# Side-chain swaps in an antibody against a Campylobacter HEAT repeat protein

The target is a HEAT repeat domain-containing protein from Campylobacter, possibly a single domain of it: MDEFKTWLEEIKNGKRDDELNFADALGKSEFISYHYDLLFDKNLSDDLRLCLETKFKIHAKTGEDLLLEKLQNATDDEARAKILFMLGAESKFYKDEALKFAREFTKSNDDTLRQTALIVLG

The starting antibody Fv, with heavy chain (HC) and light chain (LC) each numbered sequentially, is: VH: EVQLVESGGGLVQPGGSLRLSCAASGYTFPGESIHWVRQAPGKGLEWVGMIDLNNGETRFNPNFKDRFTISADTSKNTAYLQMNSLRAEDTAVYYCATEGYKLFTLAYWGQGTLVTVSS VL: DIQMTQSPSSLSASVGDRVTITCKSSQSITSPLSGINLLAWYQQKPGKAPKLLIYWASNLASGVPSRFSGSGSGTDFTLTISSLQPEDFATYYCQQYLFDPYTFGQGTKVEIK

Folding the sequences together gives this model.
């Protein structure tokens, strides 16, 4: 854990430029909740966010279990949209559950969540 | 400089099988994944699929999933495309490609290997 | 599958001309998470592999001349060659890579008059 926090600070400070390697190593680690929390860190660069989003799938079913749990309990529309996209677009284990949420979220007042729901439904 | 080299193309009869290889020939590591892209004569580009070199996970164009498999030997920085139950419409140049610096952005391509499926 | 439609299918132009090629996706290829447009442009010459020109819709790949540029978001994207050179004769492909399967446009052939 502390190694990943130090690595991230070095990336943020410009001392390292290995965002993809960081995301890959984190995806291979046991630190699924930390990886999840970083998906919502607004101080991260777009490149690092894309890497983290993509490499979250390395956690496989355990990662999707966490995403589903978070989606079921989410009240924030930004979180709902991100989780729905990850489950609905590339899910191996919970596609049907994601589609159920997508149908509900087409009624949202939030434009991003509604658009994400429509993308997931196809 | 990263160079990808495809090999294993050739003439094969319908229903036959062929295995293509994609190897890095330079010092610089290929990206995080190897992708296969094909191009039938006079036609456009079609993504076949990819393998993640770190965990062996594959993703496929659904058109090929039942007939083609992708594997890798990470100790050799080599990926393979196994093609089974080949059809005339599988006649194409097969390229492998990999990222340079942005995830799944295919910056490095091999020169391709021709597969001809004909009686 | 996301269909990528390029226009025109072919064009003829003179050296020094501004050339514009459009690419339209059948649905948005802007990531709802990152805001990144996962669209690339490739140049391909006869008998050669494709060469990456543009990634993330607007970023110039390393070693690509600055006369090439990309723009657009969502479903509508454009490749521009500001002053066509003799070596720019080629077929140009757009590609989306947000959703599996990755898909390419049908290509645009650029010929010199």
């Amino acid at each position: 854990m502390d190694e990943f926090k130090t690595w991230l600070e070095e990336i943020k400070n410009g001392k390292r430029d290995d965002e993809l390697n960081f995301a890959d190593a984190l995806g291979k680690s046991e630190f699924i909740s930390y990886h999840y929390d970083l998906l919502f860190d607004k101080n991260l660069s777009d490149d690092l966010r894309l890497c983290l989003e993509t490499k979250f799938k390395i956690h496989a079913k355990t990662g999707e279990d966490l995403l589903l749990e978070k989606l079921q309990n989410a009240t924030d529309d930004e979180a709902r949209a991100k989780i729905l996209f990850m489950l609905g677009a590339e899910s191996k284990f919970y596609k049907d559950e994601a589609l159920k949420f997508a149908r509900e979220f087409t009624k949202s007042n939030d434009d991003t969540l509604r658009q994400t729901a429509l993308i997931v439904l196809g | 400089e990263v160079q990808l080299v495809e090999s294993g193309g050739g003439l094969v009869q319908p229903g036959g099988s062929l295995r293509l290889s994609c190897a890095a020939s330079g010092y610089t590591f290929p990206g995080e994944s190897i992708h296969w892209v094909r191009q039938a004569p006079g036609k456009g580009l079609e993504w076949v699929g990819m393998i993640d070199l770190n965990n062996g996970e594959t993703r496929f164009n659904p058109n090929f999933k039942d007939r083609f498999t992708i594997s890798a030997d990470t100790s050799k920085n080599t990926a393979y495309l196994q093609m089974n139950s080949l059809r005339a419409e599988d006649t194409a140049v097969y390229y492998c490609a990999t990222e340079g610096y942005k995830l799944f952005t295919l910056a490095y391509w091999g020169q391709g290997t021709l597969v001809t499926v004909s009686s | 599958d996301i269909q990528m439609t390029q226009s025109p299918s072919s064009l003829s132009a003179s050296v020094g001309d501004r050339v514009t090629i459009t690419c339209k996706s059948s649905q948005s290829i802007t990531s709802p998470l990152s805001g990144i447009n996962l669209l690339a442009w490739y140049q391909q010459k006869p008998g050669k592999a494709p060469k990456l020109l543009i990634y993330w819709a607007s970023n110039l790949a390393s070693g690509v001349p600055s006369r090439f540029s990309g723009s657009g978001s969502g479903t509508d994207f454009t490749l521009t060659i500001s002053s066509l050179q003799p070596e720019d004769f080629a077929t140009y492909y757009c590609q989306q890579y947000l959703f599996d399967p990755y898909t390419f446009g049908q290509g645009t052939k650029v010929e010199i008059k």

All structures and binding effects here are computed, and however believable they look, none has been measured.

## Mutant 1: I to S at LC position 36

Q: What happens when a hydrophobic side chain in CDR-L1 becomes small and polar?

A: Predicted affinity decreases. Neither the starting antibody nor this mutant can be placed reliably on the target, so contacts offer no explanation. The start remains the working design.

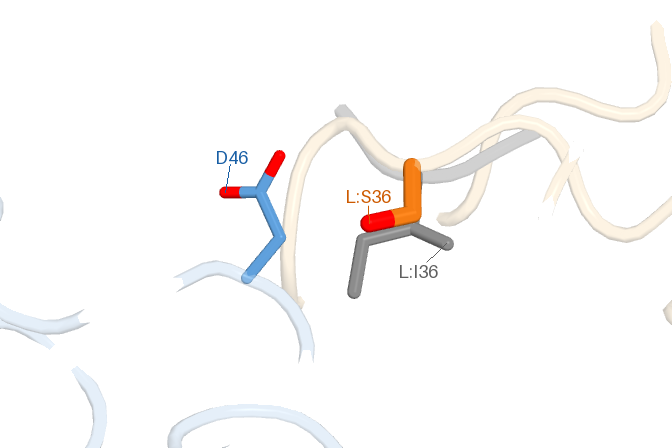
I to S at LC position 36 near target D46, with the old binder laid onto the new pose; in close-ups the old side chain is gray, the new one orange and target residues blue. In every panel, a dashed line is a polar contact in that particular model; the text counts only contacts that most of the models share.

## Mutant 2: F to Y at HC position 104

Q: Does adding a hydroxyl to this CDR-H3 ring matter?

A: Predicted affinity is essentially unchanged. The binding mode is uncertain with either ring, so this says little about what the position prefers. The working design keeps F.

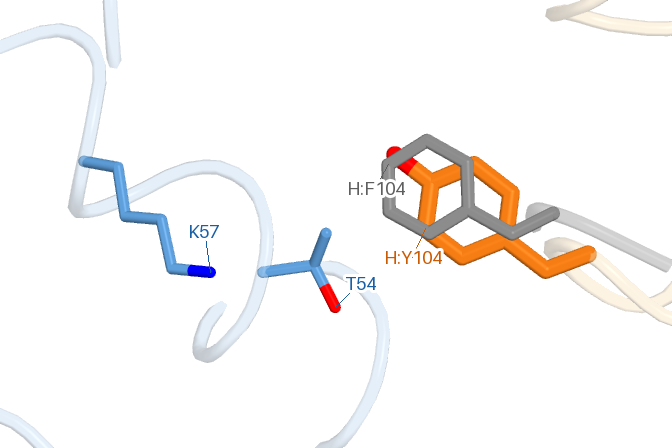
F to Y at HC position 104, with target T54 and K57.

## Mutant 3: L to I at LC position 33

Q: What comes of moving a branch point in a CDR-L1 side chain?

A: Predicted affinity increases, and this mutant becomes the working design. With L there was no dependable placement. Now the antibody settles, with LC I33 against target E53, K82, F85 and M86.

F85, M86 and the carbon stems of the charged residues offer a hydrophobic surface on the target's helices. Isoleucine is the same size as leucine but branches next to the backbone, so shape or local stiffness probably makes the difference.

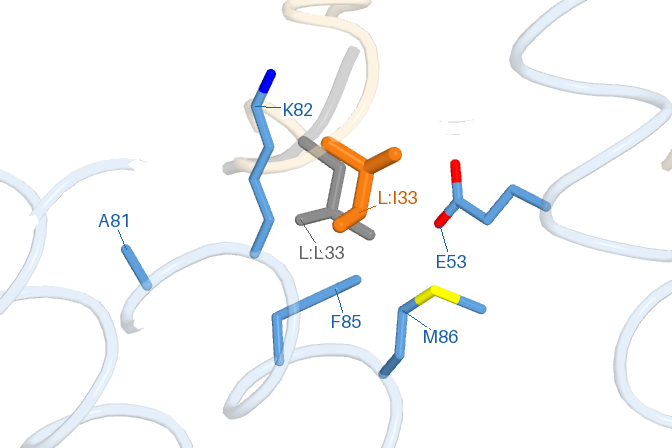
L to I at LC position 33, with target E53, A81, K82, F85 and M86.

## Mutant 4: I to G at LC position 33

Q: What if this position has no side chain at all?

A: The swap decreases predicted affinity, and the placement becomes uncertain again. Glycine has nothing to fill the space beside target F85 and M86, and it may also loosen the loop. LC I33 stays.

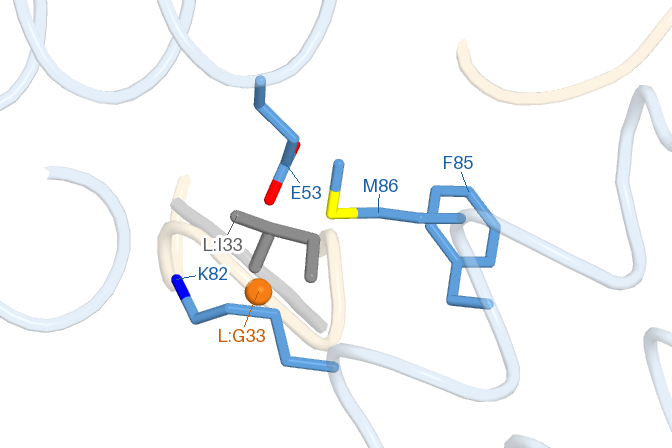
I to G at LC position 33, with target E53, K82, F85 and M86.

## Mutant 5: I to R at LC position 33

Q: How does a long, positively charged side chain fare here?

A: Predicted affinity decreases sharply, and no trustworthy binding mode remains. Arginine could in principle pair with target E53, but it would also bring charge next to K82 and onto the greasy surface that isoleucine covers. That cost probably dominates, and the swap is dropped.

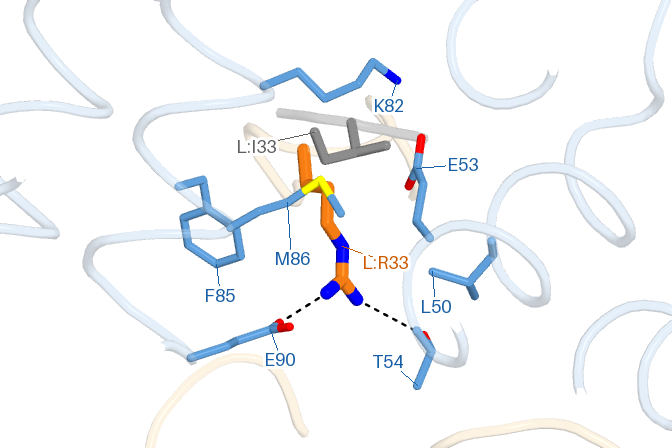
I to R at LC position 33, with target L50, E53, T54, K82, F85, M86 and E90.

## Mutant 6: I to F at LC position 33

Q: What does an aromatic ring do in the same place?

A: It decreases predicted affinity. The defined fit against target E53, K82, F85 and M86 gives way to an uncertain placement. As with leucine, being hydrophobic seems not to be enough, and the working design retains isoleucine.

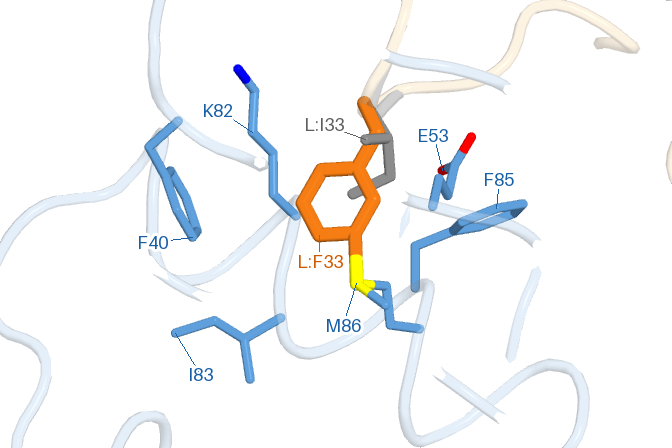
I to F at LC position 33, with target F40, E53, K82, I83, F85 and M86.

## Mutant 7: I to Q at LC position 33

Q: And a side chain that is polar but uncharged?

A: A large decrease in predicted affinity follows, with no reliable docking, so the swap is discarded. An amide needs hydrogen-bond partners that the side chains of target F85 and M86 hardly supply. Arginine and glutamine fare worst here, suggesting that polarity costs more than a mismatch in size.

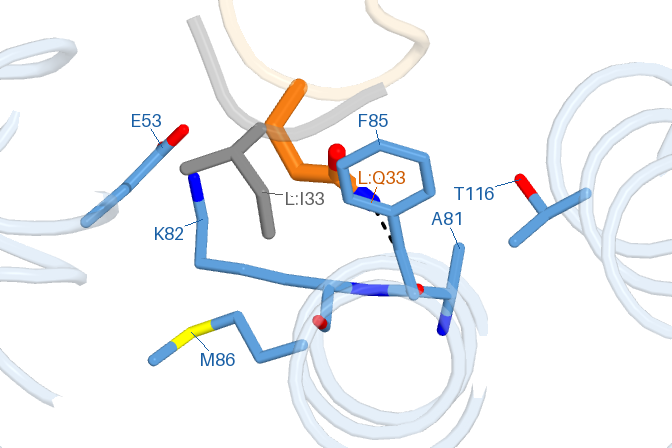
I to Q at LC position 33, with target E53, A81, K82, F85, M86 and T116.

## Mutant 8: E to Q at HC position 57

Q: What is the effect of removing a negative charge from CDR-H2 while keeping the shape?

A: Predicted affinity decreases. In the working design, HC E57 forms a salt bridge with K92 in a target loop. Glutamine cannot make that ion pair, and the mutant has no well-defined placement. The charge probably matters, and E57 is kept.

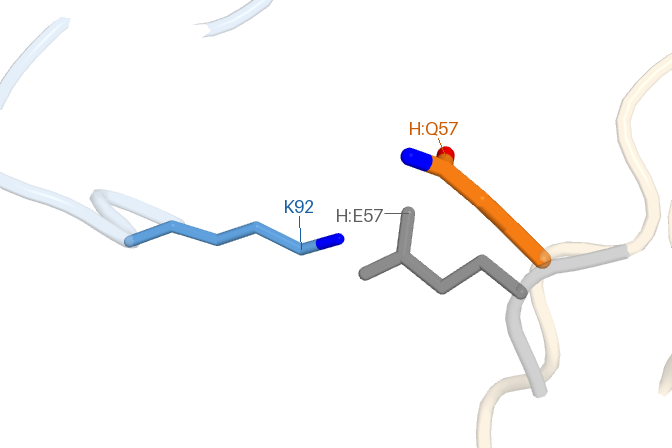
E to Q at HC position 57 near target K92, with the mutant laid onto the earlier design's pose.

## Mutant 9: F to Y at LC position 99

Q: How does a ring in CDR-L3 respond to an added hydroxyl?

A: Predicted affinity increases greatly, giving a new working design that carries LC I33 and Y99. Both rings rest on target F85 and I119, so the position's own contacts do not explain the gain.

The differences lie elsewhere. LC Q27 now meets target I119, LC P32 meets K82, and LC I33 reaches L39, while HC R59 loses its salt bridge to target E90. Tyrosine may favor a slightly different seating that brings CDR-L1 closer.

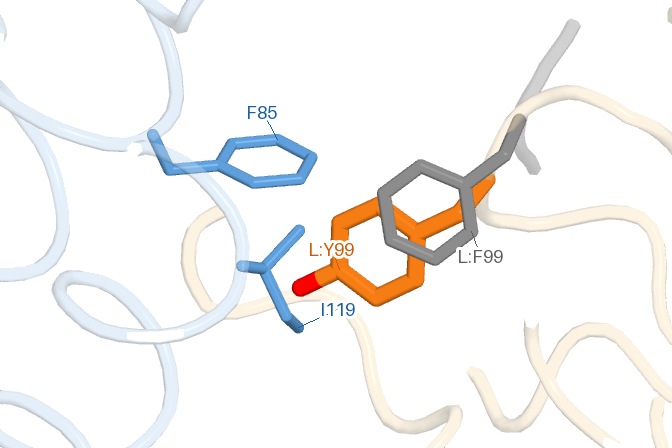
F to Y at LC position 99, with target F85 and I119.

## Mutant 10: L to Y at LC position 38

Q: What follows from putting a larger, aromatic residue at this CDR-L1 position?

A: There is a steep decrease in predicted affinity. LC L38 only grazes target L50, which might suggest spare room, yet with tyrosine the complex is no longer reliably modelled. The ring may disturb the neighboring loops or their approach to the target. Leucine stays.

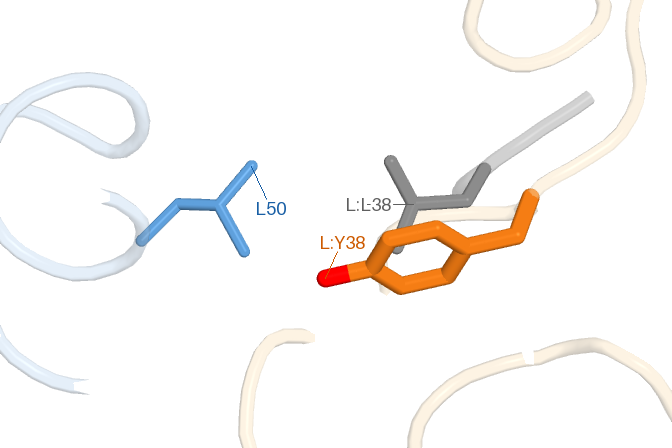
L to Y at LC position 38, with target L50.

## Mutant 11: S to E at LC position 34

Q: What happens when a small CDR-L1 residue becomes a longer, acidic one?

A: Predicted affinity decreases strongly. LC S34 lies against target R49 and L50, with a backbone hydrogen bond to R49, and the mutant loses this clear placement. Although R49 is positive, glutamate probably crowds a close approach and may be repelled by target D46 and E53. Serine is retained.

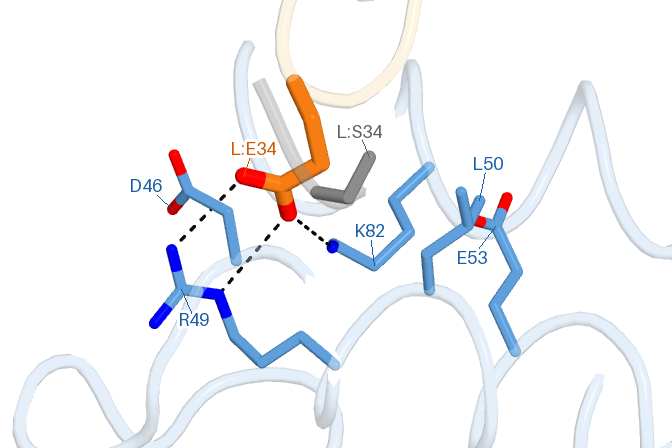
S to E at LC position 34, with target D46, R49, L50, E53 and K82.

## Mutant 12: D to Q at HC position 52

Q: How does a longer, neutral side chain compare with this CDR-H2 aspartate?

A: Glutamine decreases predicted affinity and is not adopted. HC D52 just brushes target K57, whereas Q52 makes no consistent contact. Losing a charge attraction to the lysine could account for this, though so faint a contact is thin evidence.

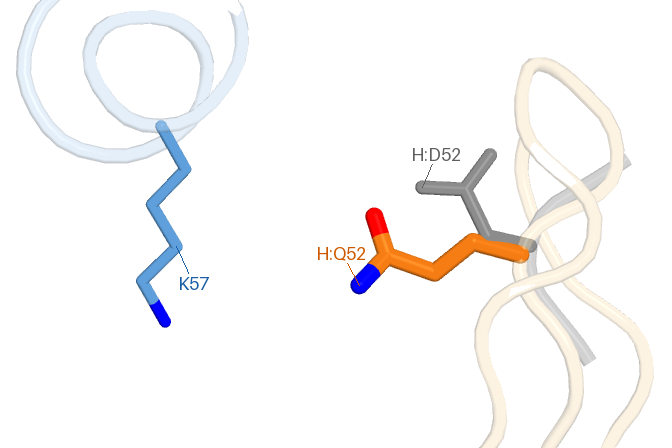
D to Q at HC position 52, with target K57.

## Mutant 13: P to H at LC position 32

Q: What does replacing the CDR-L1 proline with histidine do?

A: Predicted affinity decreases by a wide margin. LC P32 nestles against target K82 and F85, while the histidine mutant finds no dependable position. Proline offers a compact nonpolar ring and restrains the backbone just before LC I33, and either loss could be responsible. The working design is unchanged.

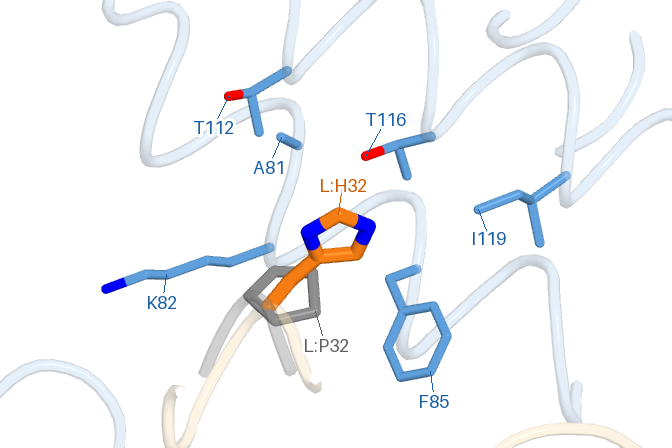
P to H at LC position 32, with target A81, K82, F85, T112, T116 and I119.

## Mutant 14: L to I at HC position 103

Q: What does shifting a side-chain branch do within CDR-H3?

A: It brings a large increase in predicted affinity, and HC I103 joins the working design. Yet L103 lay against target L20, C51 and T54, and I103 has no lasting contact with the target.

Instead, HC Y101 now leans on target L20 and hydrogen-bonds to the L20 backbone and to N21, while HC K102 gives up its packing against target D47. Isoleucine probably reshapes the loop to its neighbor's benefit, showing that a residue can help without touching the target.

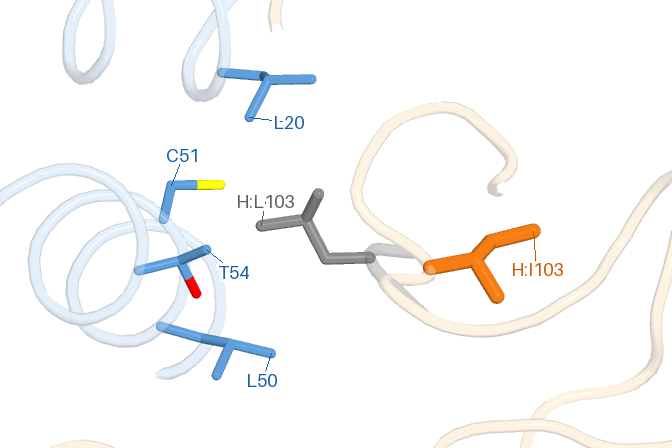
L to I at HC position 103, with target L20, L50, C51 and T54.

## Mutant 15: F to N at HC position 104

Q: How does a small amide compare with the ring at this CDR-H3 position?

A: Predicted affinity decreases, so phenylalanine stays. HC F104 covers target L20, L50, C51 and T54, but asparagine only skims L50 and T54. HC Y101 also loses its hydrogen bond to target N21, although HC K102 gains contact with target E19. This largely hydrophobic patch appears to favor a broad ring, consistent with tyrosine's earlier neutral result.

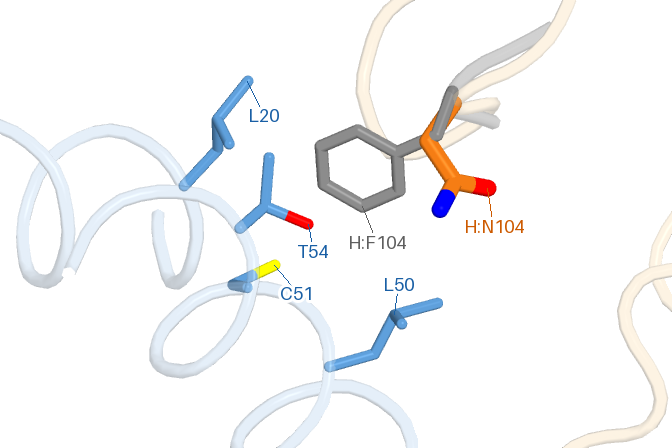
F to N at HC position 104, with target L20, L50, C51 and T54.

## Mutant 16: I to F at LC position 33

Q: How does this swap behave with LC Y99 and HC I103 in place?

A: Once more, predicted affinity decreases, and isoleucine stays. This time the complex remains well defined. Phenylalanine keeps isoleucine's contacts with target L39, E53, K82, F85 and M86 and the backbone hydrogen bond to R49, and it also reaches F40.

Elsewhere, HC K102 picks up target E19, but LC P32 leaves target T112. The bulkier ring may push the loop out of its best fit despite touching more of the target.

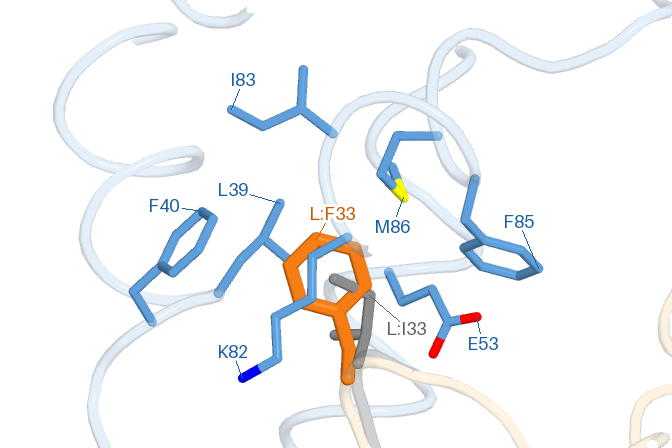
I to F at LC position 33, with target L39, F40, E53, K82, I83, F85 and M86.

## Mutant 17: L to Y at LC position 38

Q: What does this tyrosine do now that HC I103 is present?

A: The decrease in predicted affinity is again large, and the swap is rejected. Like leucine, tyrosine sits against target L50, and it adds a hydrogen bond to E53.

However, HC Y101 loses its hydrogen bonds to target N21 and the L20 backbone, and LC P32 leaves target K82. HC Y101 bonds to the target's D17 backbone instead, HC R59 pairs with E90, and HC K102 meets E19. The ring seems to shift the whole interface, at a cost the new contacts do not repay.

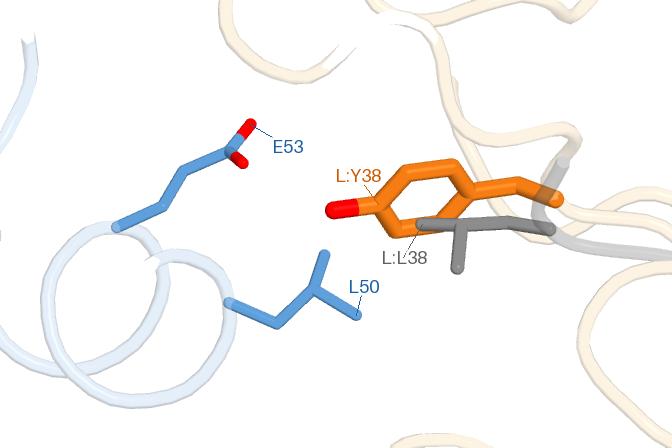
L to Y at LC position 38, with target L50 and E53.

## The final design

Mutant 14 is the best overall, with a confidently modelled interface and far higher predicted affinity than the start. It carries L to I at LC position 33, F to Y at LC position 99 and L to I at HC position 103.

Its sequence is: VH: EVQLVESGGGLVQPGGSLRLSCAASGYTFPGESIHWVRQAPGKGLEWVGMIDLNNGETRFNPNFKDRFTISADTSKNTAYLQMNSLRAEDTAVYYCATEGYKIFTLAYWGQGTLVTVSS VL: DIQMTQSPSSLSASVGDRVTITCKSSQSITSPISGINLLAWYQQKPGKAPKLLIYWASNLASGVPSRFSGSGSGTDFTLTISSLQPEDFATYYCQQYLYDPYTFGQGTKVEIK

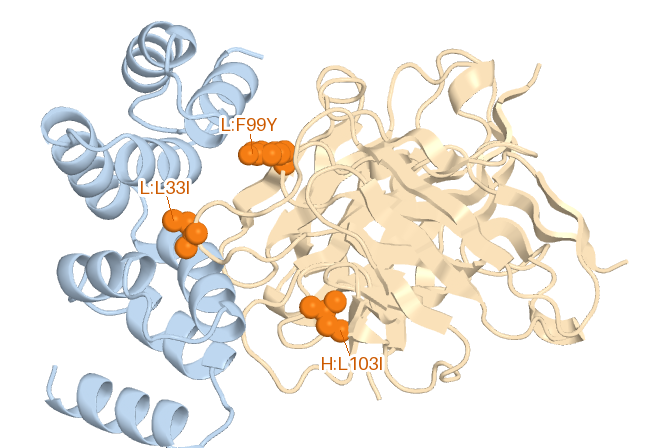
The whole final complex, with the target pale blue, the binder pale orange and side chains that differ from the start as orange spheres.

## What this target wants from a binder

The predictions favor close hydrophobic packing on two helical patches. Around target F85, they favor proline at LC 32, isoleucine at LC 33 and tyrosine at LC 99, with LC L98 alongside. Around target L20, L50 and C51, they favor a ring at HC 104, with LC I36, L38 and W56 also covering L50 and a small serine at LC 34.

Polar contacts border these patches. HC Y101 hydrogen-bonds to target L20 and N21, apparently helped by isoleucine at HC 103. HC E57 pairs with target K92, HC K102 with E19 and D47, and LC S31 hydrogen-bonds to E53. Of these contacting residues only E57 is tested directly, and its acid is preferred.

The predictions argue against polar residues, glycine or a ring at LC 33, histidine at LC 32, glutamate at LC 34, tyrosine at LC 38, asparagine at HC 104, and glutamine in place of the acids at HC 52 and 57. Overall, they favor subtle swaps that improve how whole loops sit over bulkier ones that add a local contact.